# Reading a minibinder interface with ribosomal protein bS6

The target is small ribosomal subunit protein bS6 from Alphaproteobacteria: MPLYEHVFLARQDLSQSQVDALAATATEIVEANQGKVTKTETWGLRSLAYKIQKNRKAHFVLLNIEAPAGVVAELERQTSINEDIIRFLTVRVDELETGPSVMMRKNDRERSRRREREGE

The starting design is an 81-residue minibinder: PIHRLRWVFAEGGVEAIFSINDLLSVAADDDDAQLLIDIANMSFDEAVEVIEKLAEKKKGKASFYVNEDGNKVAELEVESQ

In silico complex, binder last:
């Protein structure tokens, strides 16, 4: 079964529940067509180096996907016309990382530092 | 290890050939990650400018050529420390 990593950037003004709904919709597309999403990571609202469609920040989401190429092609098609998604990238890989990505580990450290500052 | 990122600029779009781990290993920050993701939305000439700047910043190697199918290709190689 082909393996993919799919990253999308969602417009900054979405709530977390709306971002989660976007990830769920992408998962639904994959799993309705004999694919499987094996990992979902929400990297959070992050700054952009330059504006994309008037967004200065974006919600970053990663999906690990096991699916035939035709399923991923359909996912990309639907993602490309979704007004809430300002950018995406899909890459085919030989292996999927089973644990949290480097980005998630960085986010855990950042959350810890922020909580410490707030408790001051 | 050496991380190689490759983009093939075909008539149907830009194909990114690398893992997200490769992308994150090359990206020092969110700005680098955004640029690397955005290359697939650029023309080849725009991508060359960005990739050359990234190669200089990361002390890596940028390569540009035409493949057997006649498509322009951009590569970025960076050795992780």

The site lies across the target's β-sheet, where Val7, Trp43, Phe60, Leu62, Leu89 and Val91 offer a hydrophobic surface alongside the charged Glu5, Arg46 and Arg87. A target loop carrying Leu48, Ala49 and Tyr50 and a helix carrying Met103 extend it. The binder approaches mainly with its first two helices and the loop preceding them.

All structures and binding changes here come from computational assessment of predicted interfaces, not from measurement. Each variant is built on and compared with the reference, the best design so far.

## Variant 1: A16P, D31K and L35D

In the starting binder, Ala16 grazes target Leu89 and Val91, while Asp31 and Leu35 rest against target Ala49 and Tyr50, respectively. Note that these three mutations together are expected to weaken the complex, so the reference stays.

No reliable pose emerges. Aspartate may be a poor replacement for leucine beside an aromatic ring, but this comparison cannot separate the three effects.

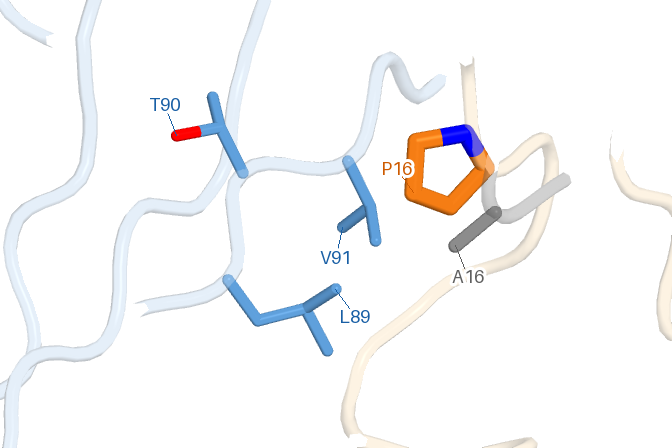
A16P near target Leu89, Thr90 and Val91, with the old side chain gray, the new one orange and target residues blue. Throughout, dashed lines are the polar contacts of just the one model drawn; the text goes by what most predictions agree on, which may be fewer bonds.

## Variant 2: D30N, L35Q and N41H

Along the binder's second helix, Asp30 forms a salt bridge with target Arg46, Leu35 meets target Tyr50, and Asn41 touches target Arg87. Basically, this combination pushes predicted binding downward, and it is dropped.

The binder cannot be placed with confidence. Neutralizing its Asp30 removes a charge pair, a plausible cost, although either other mutation could contribute.

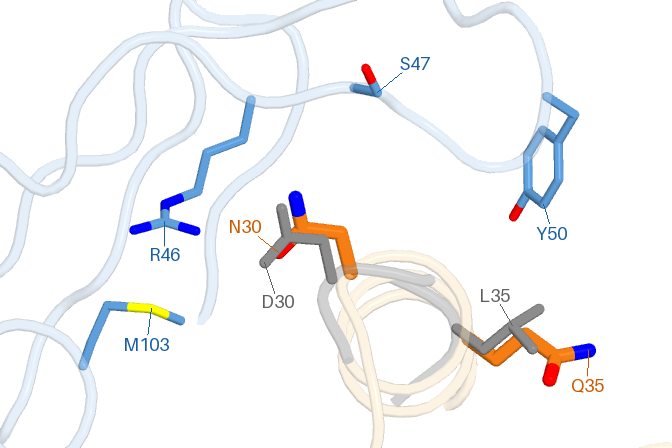
D30N and L35Q with target Arg46, Ser47, Tyr50 and Met103.

## Variant 3: I37F

Binder Ile37 projects from the second helix onto target Phe60 and Leu89. If the binder undergoes I37F, its complex is predicted to form less readily, so isoleucine stays.

The new contacts are uncertain. Both residues are hydrophobic, which points toward shape: a large, rigid ring may fit badly between helix and sheet.

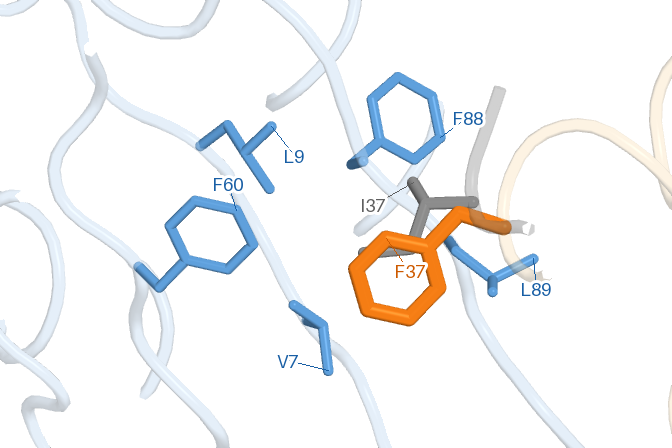
I37F among target Val7, Leu9, Phe60 and Leu89.

## Variant 4: A16W, D30N and D31M

Binder Ala16 lies at the fringe of target Leu89 and Val91, Asp30 pairs with target Arg46, and Asp31 touches target Ala49. Carrying these mutations, the binder forms a weaker modelled interaction than the reference, and none is kept.

There is no dependable pose to inspect. Sharing D30N with variant 2 makes the lost charge a suspect, but neither variant isolates it.

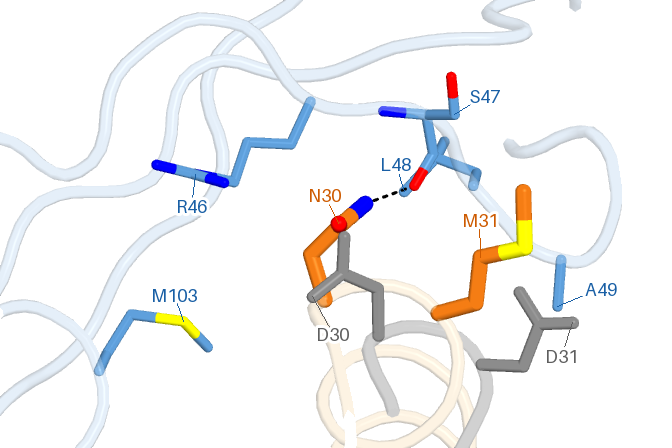
D30N and D31M with target Arg46, Ser47, Leu48 and Ala49.

## Variant 5: I37L

This mutation replaces binder Ile37, against target Phe60 and Leu89, with its isomer. The predicted outcome is a large loss of binding, and the reference is unchanged.

No convincing pose is available to explain it. Leucine branches one carbon farther from the backbone, which may spoil the fit in this particular setting. Equal volume does not guarantee equal packing.

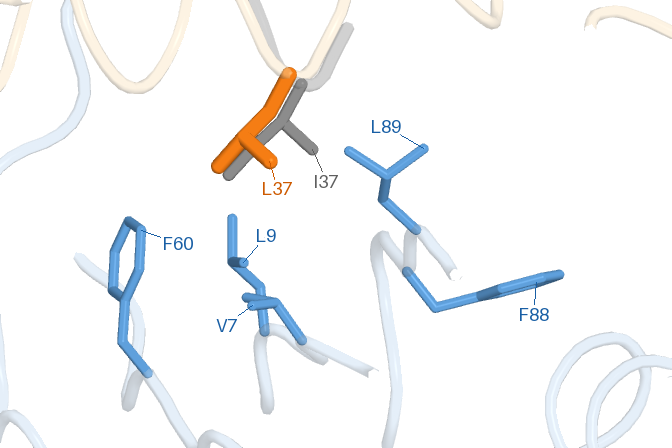
I37L among target Val7, Leu9, Phe60 and Leu89.

## Variant 6: I20Y

Ile20, in the binder's first helix, nestles among target Glu5, Val7, Trp43, Leu62 and Val91, and its backbone hydrogen-bonds to that glutamate. I20Y is predicted to strongly disfavor complex formation and is discarded.

The binder's placement becomes uncertain. Tyrosine's long ring and polar hydroxyl are probably hard to accommodate in this mostly hydrophobic cluster.

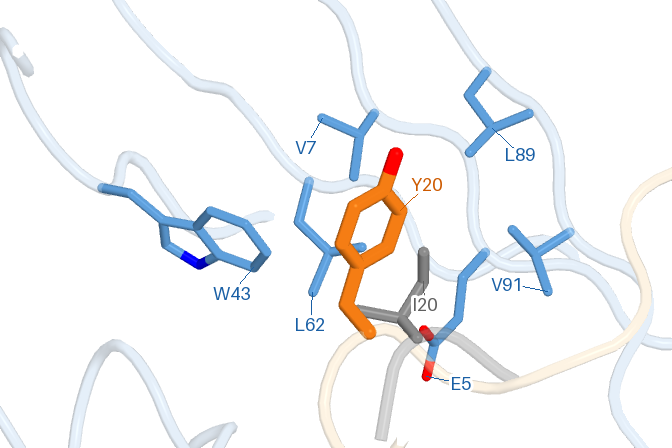
I20Y with target Glu5, Val7, Trp43, Leu62 and Val91.

## Variant 7: N41D

Binder Asn41, in the second helix, sets a neutral amide against target Arg87. N41D is expected to strengthen the complex, and this variant becomes the reference.

Asp41 forms a salt bridge with target Arg87, probably helping by adding complementary charge with little change in shape. Elsewhere, binder Asp38 now packs against the same arginine, and binder Gln34 gains a hydrogen bond to target Tyr50.

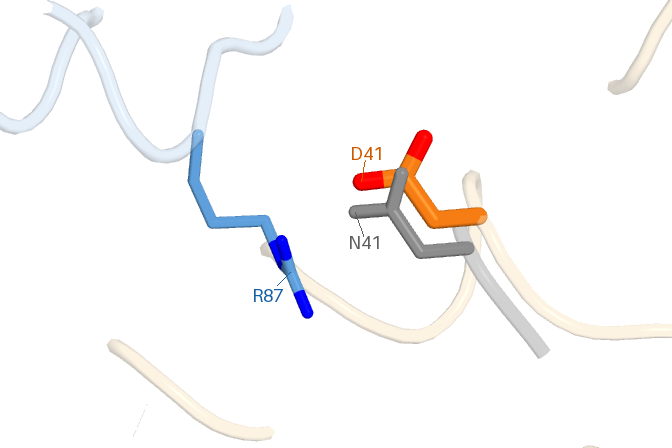
N41D beside target Arg87.

## Variant 8: I37A

In the new reference, binder Ile37 leans on target Leu89. Trimming it to alanine pushes computed binding sharply downward, so the mutation is left behind.

No trustworthy pose results. A lone methyl group presumably cannot reach the hydrophobic surface that isoleucine covers.

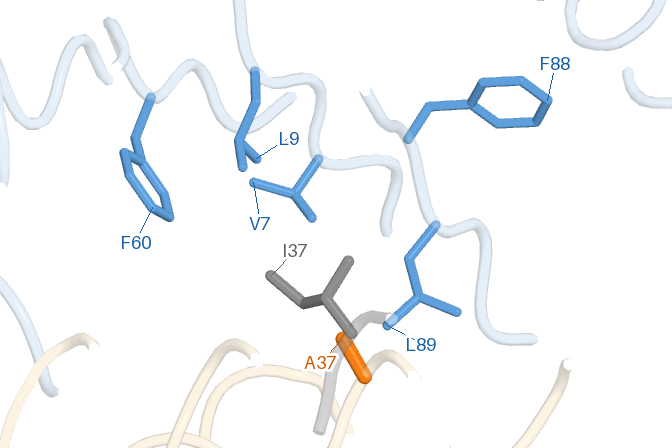
I37A among target Val7, Leu9, Phe60 and Leu89.

## Variant 9: D30Q

Binder Asp30 both packs against target Arg46 and pairs with its charge. With D30Q, the complex is predicted to form far less readily, and aspartate is retained.

The new geometry is unresolved, but glutamine is longer and neutral, so it cannot preserve the salt bridge. This single mutation supports the suspicion raised by both D30N combinations.

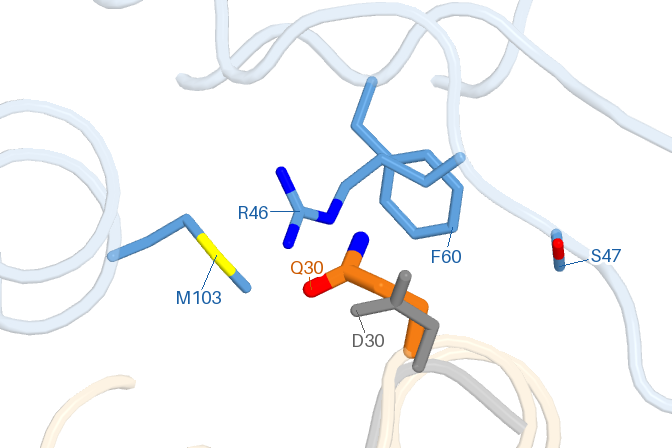
D30Q laid onto the reference pose, with target Arg46, Ser47, Phe60 and Met103.

## Variant 10: D31K

Binder Asp31 touches target Ala49 and hydrogen-bonds to its backbone. Carrying D31K, the binder forms a much stronger predicted interaction and takes over as the reference.

Lys31 gives up that hydrogen bond but lies along target Ser47, Leu48 and Ala49. Its long side chain probably covers the loop better; no salt bridge appears. The same mutation was part of variant 1, where its companions may have masked a benefit.

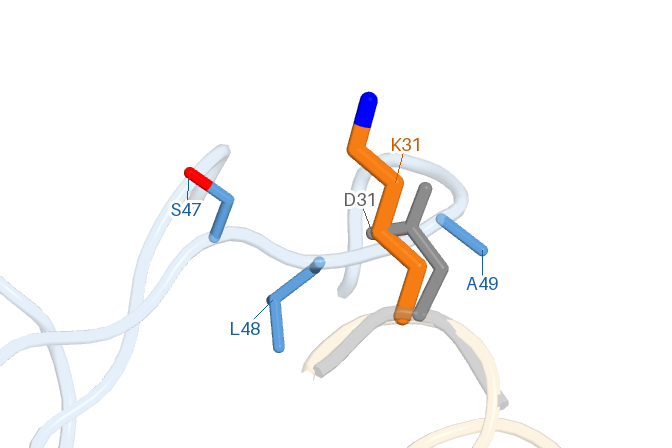
D31K beside target Ser47, Leu48 and Ala49.

## Variant 11: I20A

Binder Ile20 now contacts target Glu5, Val7, Trp43 and Val91, with its backbone hydrogen bond intact. The computed outcome of I20A is a large loss of binding, so the reference holds.

The pose is unreliable, but alanine would likely leave a gap. Together with I20Y, this suggests that the position needs a hydrophobic side chain of intermediate size.

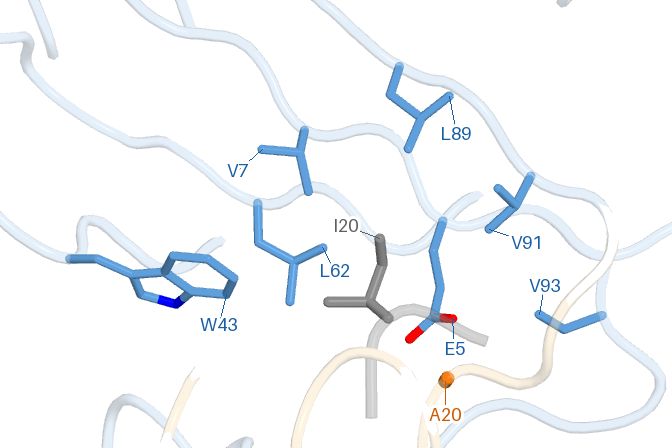
I20A laid onto the reference pose, with target Glu5, Val7, Trp43, Leu62 and Val91.

## Variant 12: A33L

Ala33, in the binder's second helix, makes no consistent contact with the target. A33L is predicted to favor complex formation and is carried forward.

Leu33 reaches target Trp43 and Phe60. The likely benefit is burial of aromatic surface that alanine is too short to cover.

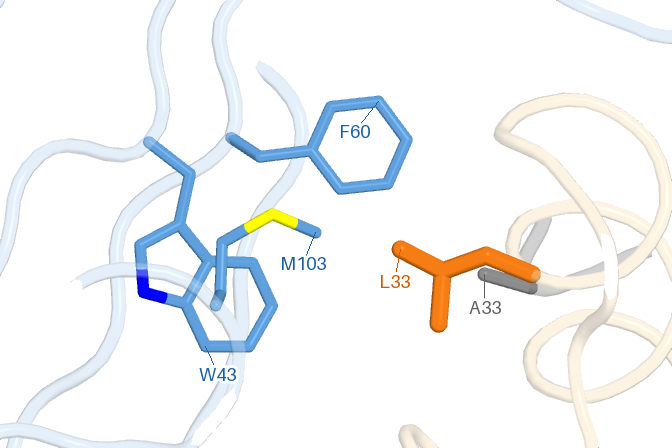
A33L with target Trp43, Phe60 and Met103.

## Variant 13: L24E, L35Y and D38V

Binder Leu24 sits against target Trp43 and Met103, and Leu35 against target Ala49 and Tyr50. Binder Asp38 hydrogen-bonds to that tyrosine and forms a salt bridge with target Arg87. Note that this set is expected to weaken the complex greatly, so it is not adopted.

Without a credible pose, the cause stays open. L24E puts charge against hydrophobic surface, L35Y adds bulk, and D38V removes polar links.

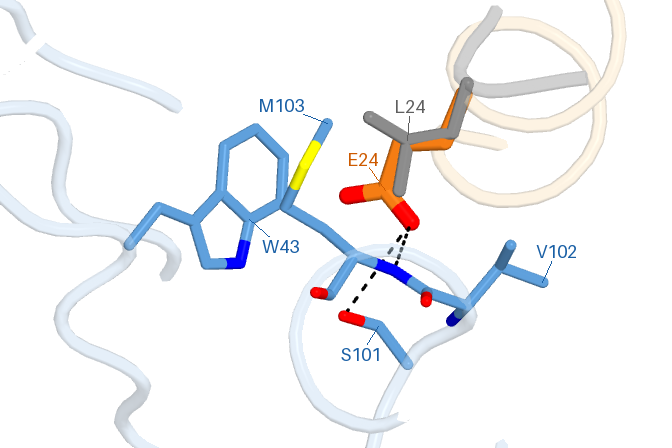
L24E near target Trp43, Ser101, Val102 and Met103.

## Variant 14: A16P, A40V and D41N

Ala16, in the binder's second strand, skims target Leu89 and Val91. Binder Ala40 only brushes that leucine, while Asp41 pairs with target Arg87. Together, the mutations push predicted binding upward, and all three enter the reference.

Pro16 now packs against target Leu89 and Val91, and Val40 against target Leu89, while Asn41 loses the salt bridge and retains only slight contact. Added hydrophobic packing plausibly outweighs that loss, though no mutation can be credited individually.

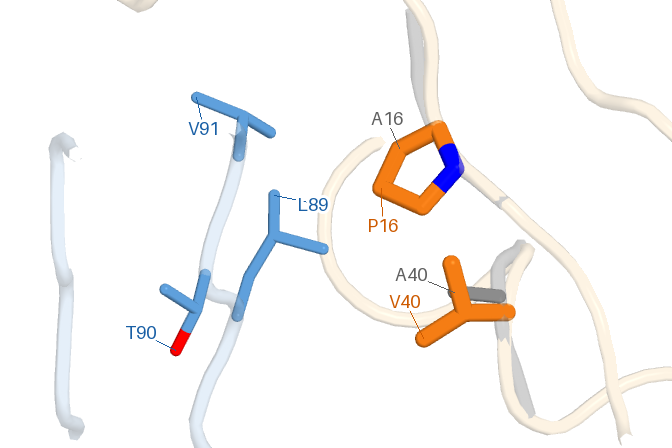
A16P and A40V with target Leu89, Thr90 and Val91.

## Variant 15: S19Q, I20T and L33F

Binder Ser19, in a loop, lightly touches target Glu5 and Val93. Binder Ile20 fills the cluster around target Val7, and Leu33 covers target Trp43 and Phe60. If the binder takes these mutations, its complex is expected to form much less readily, so they are set aside.

Gln19 contacts target Val93 and hydrogen-bonds to the backbone of target Glu95. Phe33 keeps both aromatic partners, but binder Ile37 loses target Phe60. Thr20 engages only target Glu5, and its extra hydrogen bond there probably cannot repay the lost hydrophobic contacts.

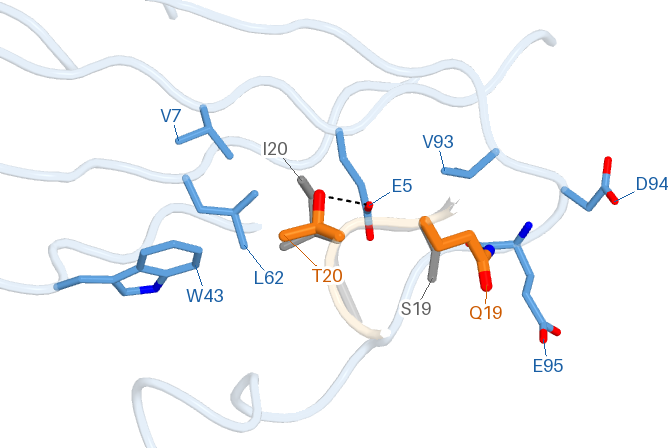
I20T and S19Q with target Glu5, Val7, Trp43, Val93 and Glu95.

## Variant 16: Q34F, I37L and E79D

Binder Gln34 contacts target Leu48, Tyr50 and Ile52, hydrogen-bonding to that tyrosine and the target's Ala49 backbone. Binder Ile37 meets target Phe60 and Leu89, while binder Glu79 has no steady target partner. With all three mutations, the modelled interaction roughly matches that of the reference, which stays.

Phe34 trades hydrogen bonds for wider packing that includes target Leu9, and Leu37 adds target Val7. Binder Asp79 stays uninvolved, and Lys31 loses target Leu48. Since I37L alone was very costly in an earlier reference, its effect may depend on its neighbors or be offset here.

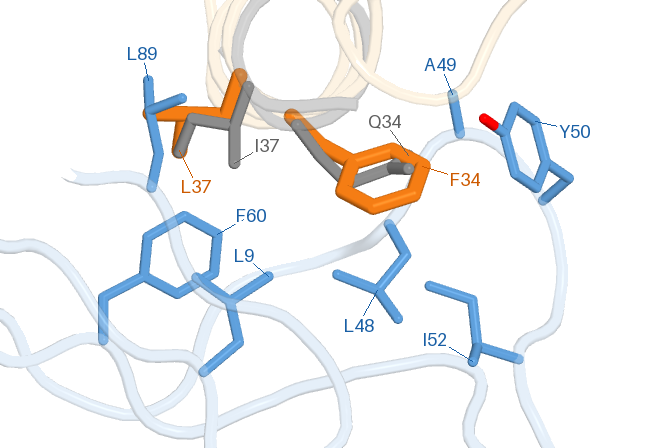
Q34F and I37L with target Leu9, Leu48, Tyr50, Phe60 and Leu89.

## Variant 17: N21L, L24Y and Q34V

In the binder's first helix, Asn21 grazes target Glu97 and Val102, and Leu24 meets target Trp43 and Met103. Binder Gln34 hydrogen-bonds to target Ala49 and Tyr50. The predicted outcome is a large loss of binding, leaving the reference in place.

Leu21 reaches target Trp43, Tyr24 leaves that tryptophan and hydrogen-bonds to target Lys106, and Val34 touches the loop without hydrogen bonds. Binder Pro16 and Phe18 both lose target Leu89, and Phe18 also loses target Val91, suggesting a costly shift across the sheet.

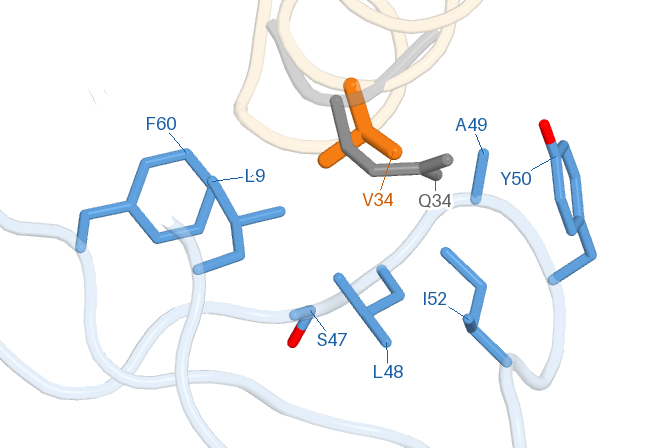
Q34V with target Leu48, Ala49, Tyr50, Ile52 and Phe60.

## Variant 18: P16A, I20A and Q34E

Binder Pro16 covers target Leu89 and Val91, Ile20 occupies its hydrophobic cluster, and Gln34 holds the loop around target Tyr50. These mutations are predicted to disfavor complex formation and are not kept.

Ala16 makes only glancing contact, Ala20 retains just its backbone hydrogen bond, and Glu34 loses target Ile52 and the hydrogen bond to target Tyr50. Binder Phe18 also parts from target Val91. Reduced packing is a likely cause, consistent with I20A alone.

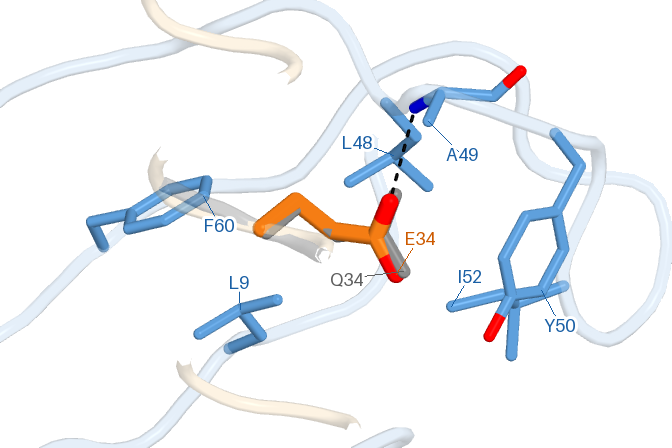
Q34E with target Leu48, Ala49, Tyr50 and Ile52.

## The resulting design

The best design overall is variant 14, predicted to bind far better than the start. It carries A16P, D31K, A33L and A40V, with position 41 back to asparagine.

Its sequence is: PIHRLRWVFAEGGVEPIFSINDLLSVAADDKDLQLLIDIVNMSFDEAVEVIEKLAEKKKGKASFYVNEDGNKVAELEVESQ

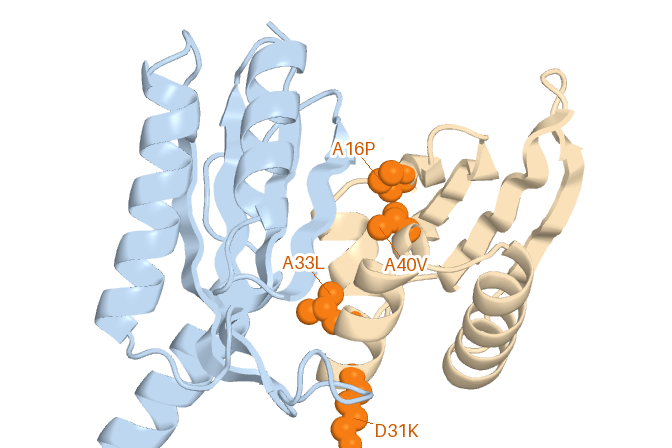
The whole complex, with the target pale blue, the binder pale orange and side chains that differ from the start as orange spheres.

## What this target wants from a binder

The predictions favor closely fitted hydrophobic side chains over the target's sheet: isoleucine at binder positions 20 and 37, and leucine at 33. Binder Phe18 and Leu24 extend that surface, as do Pro16 and Val40, whose support comes only from a combined change.

Around this core, they favor binder Asp30 facing target Arg46 and a long lysine at 31 along the target loop. Binder Gln34 and Asp38 supply polar links, although phenylalanine at 34 is tolerated in one combination. Aspartate at 41 helps on its own but is dispensable.

The predictions argue against shrinking binder positions 20 or 37, placing aromatic rings there, or neutralizing position 30. They also suggest caution about gaining peripheral hydrogen bonds at the expense of packing on the sheet.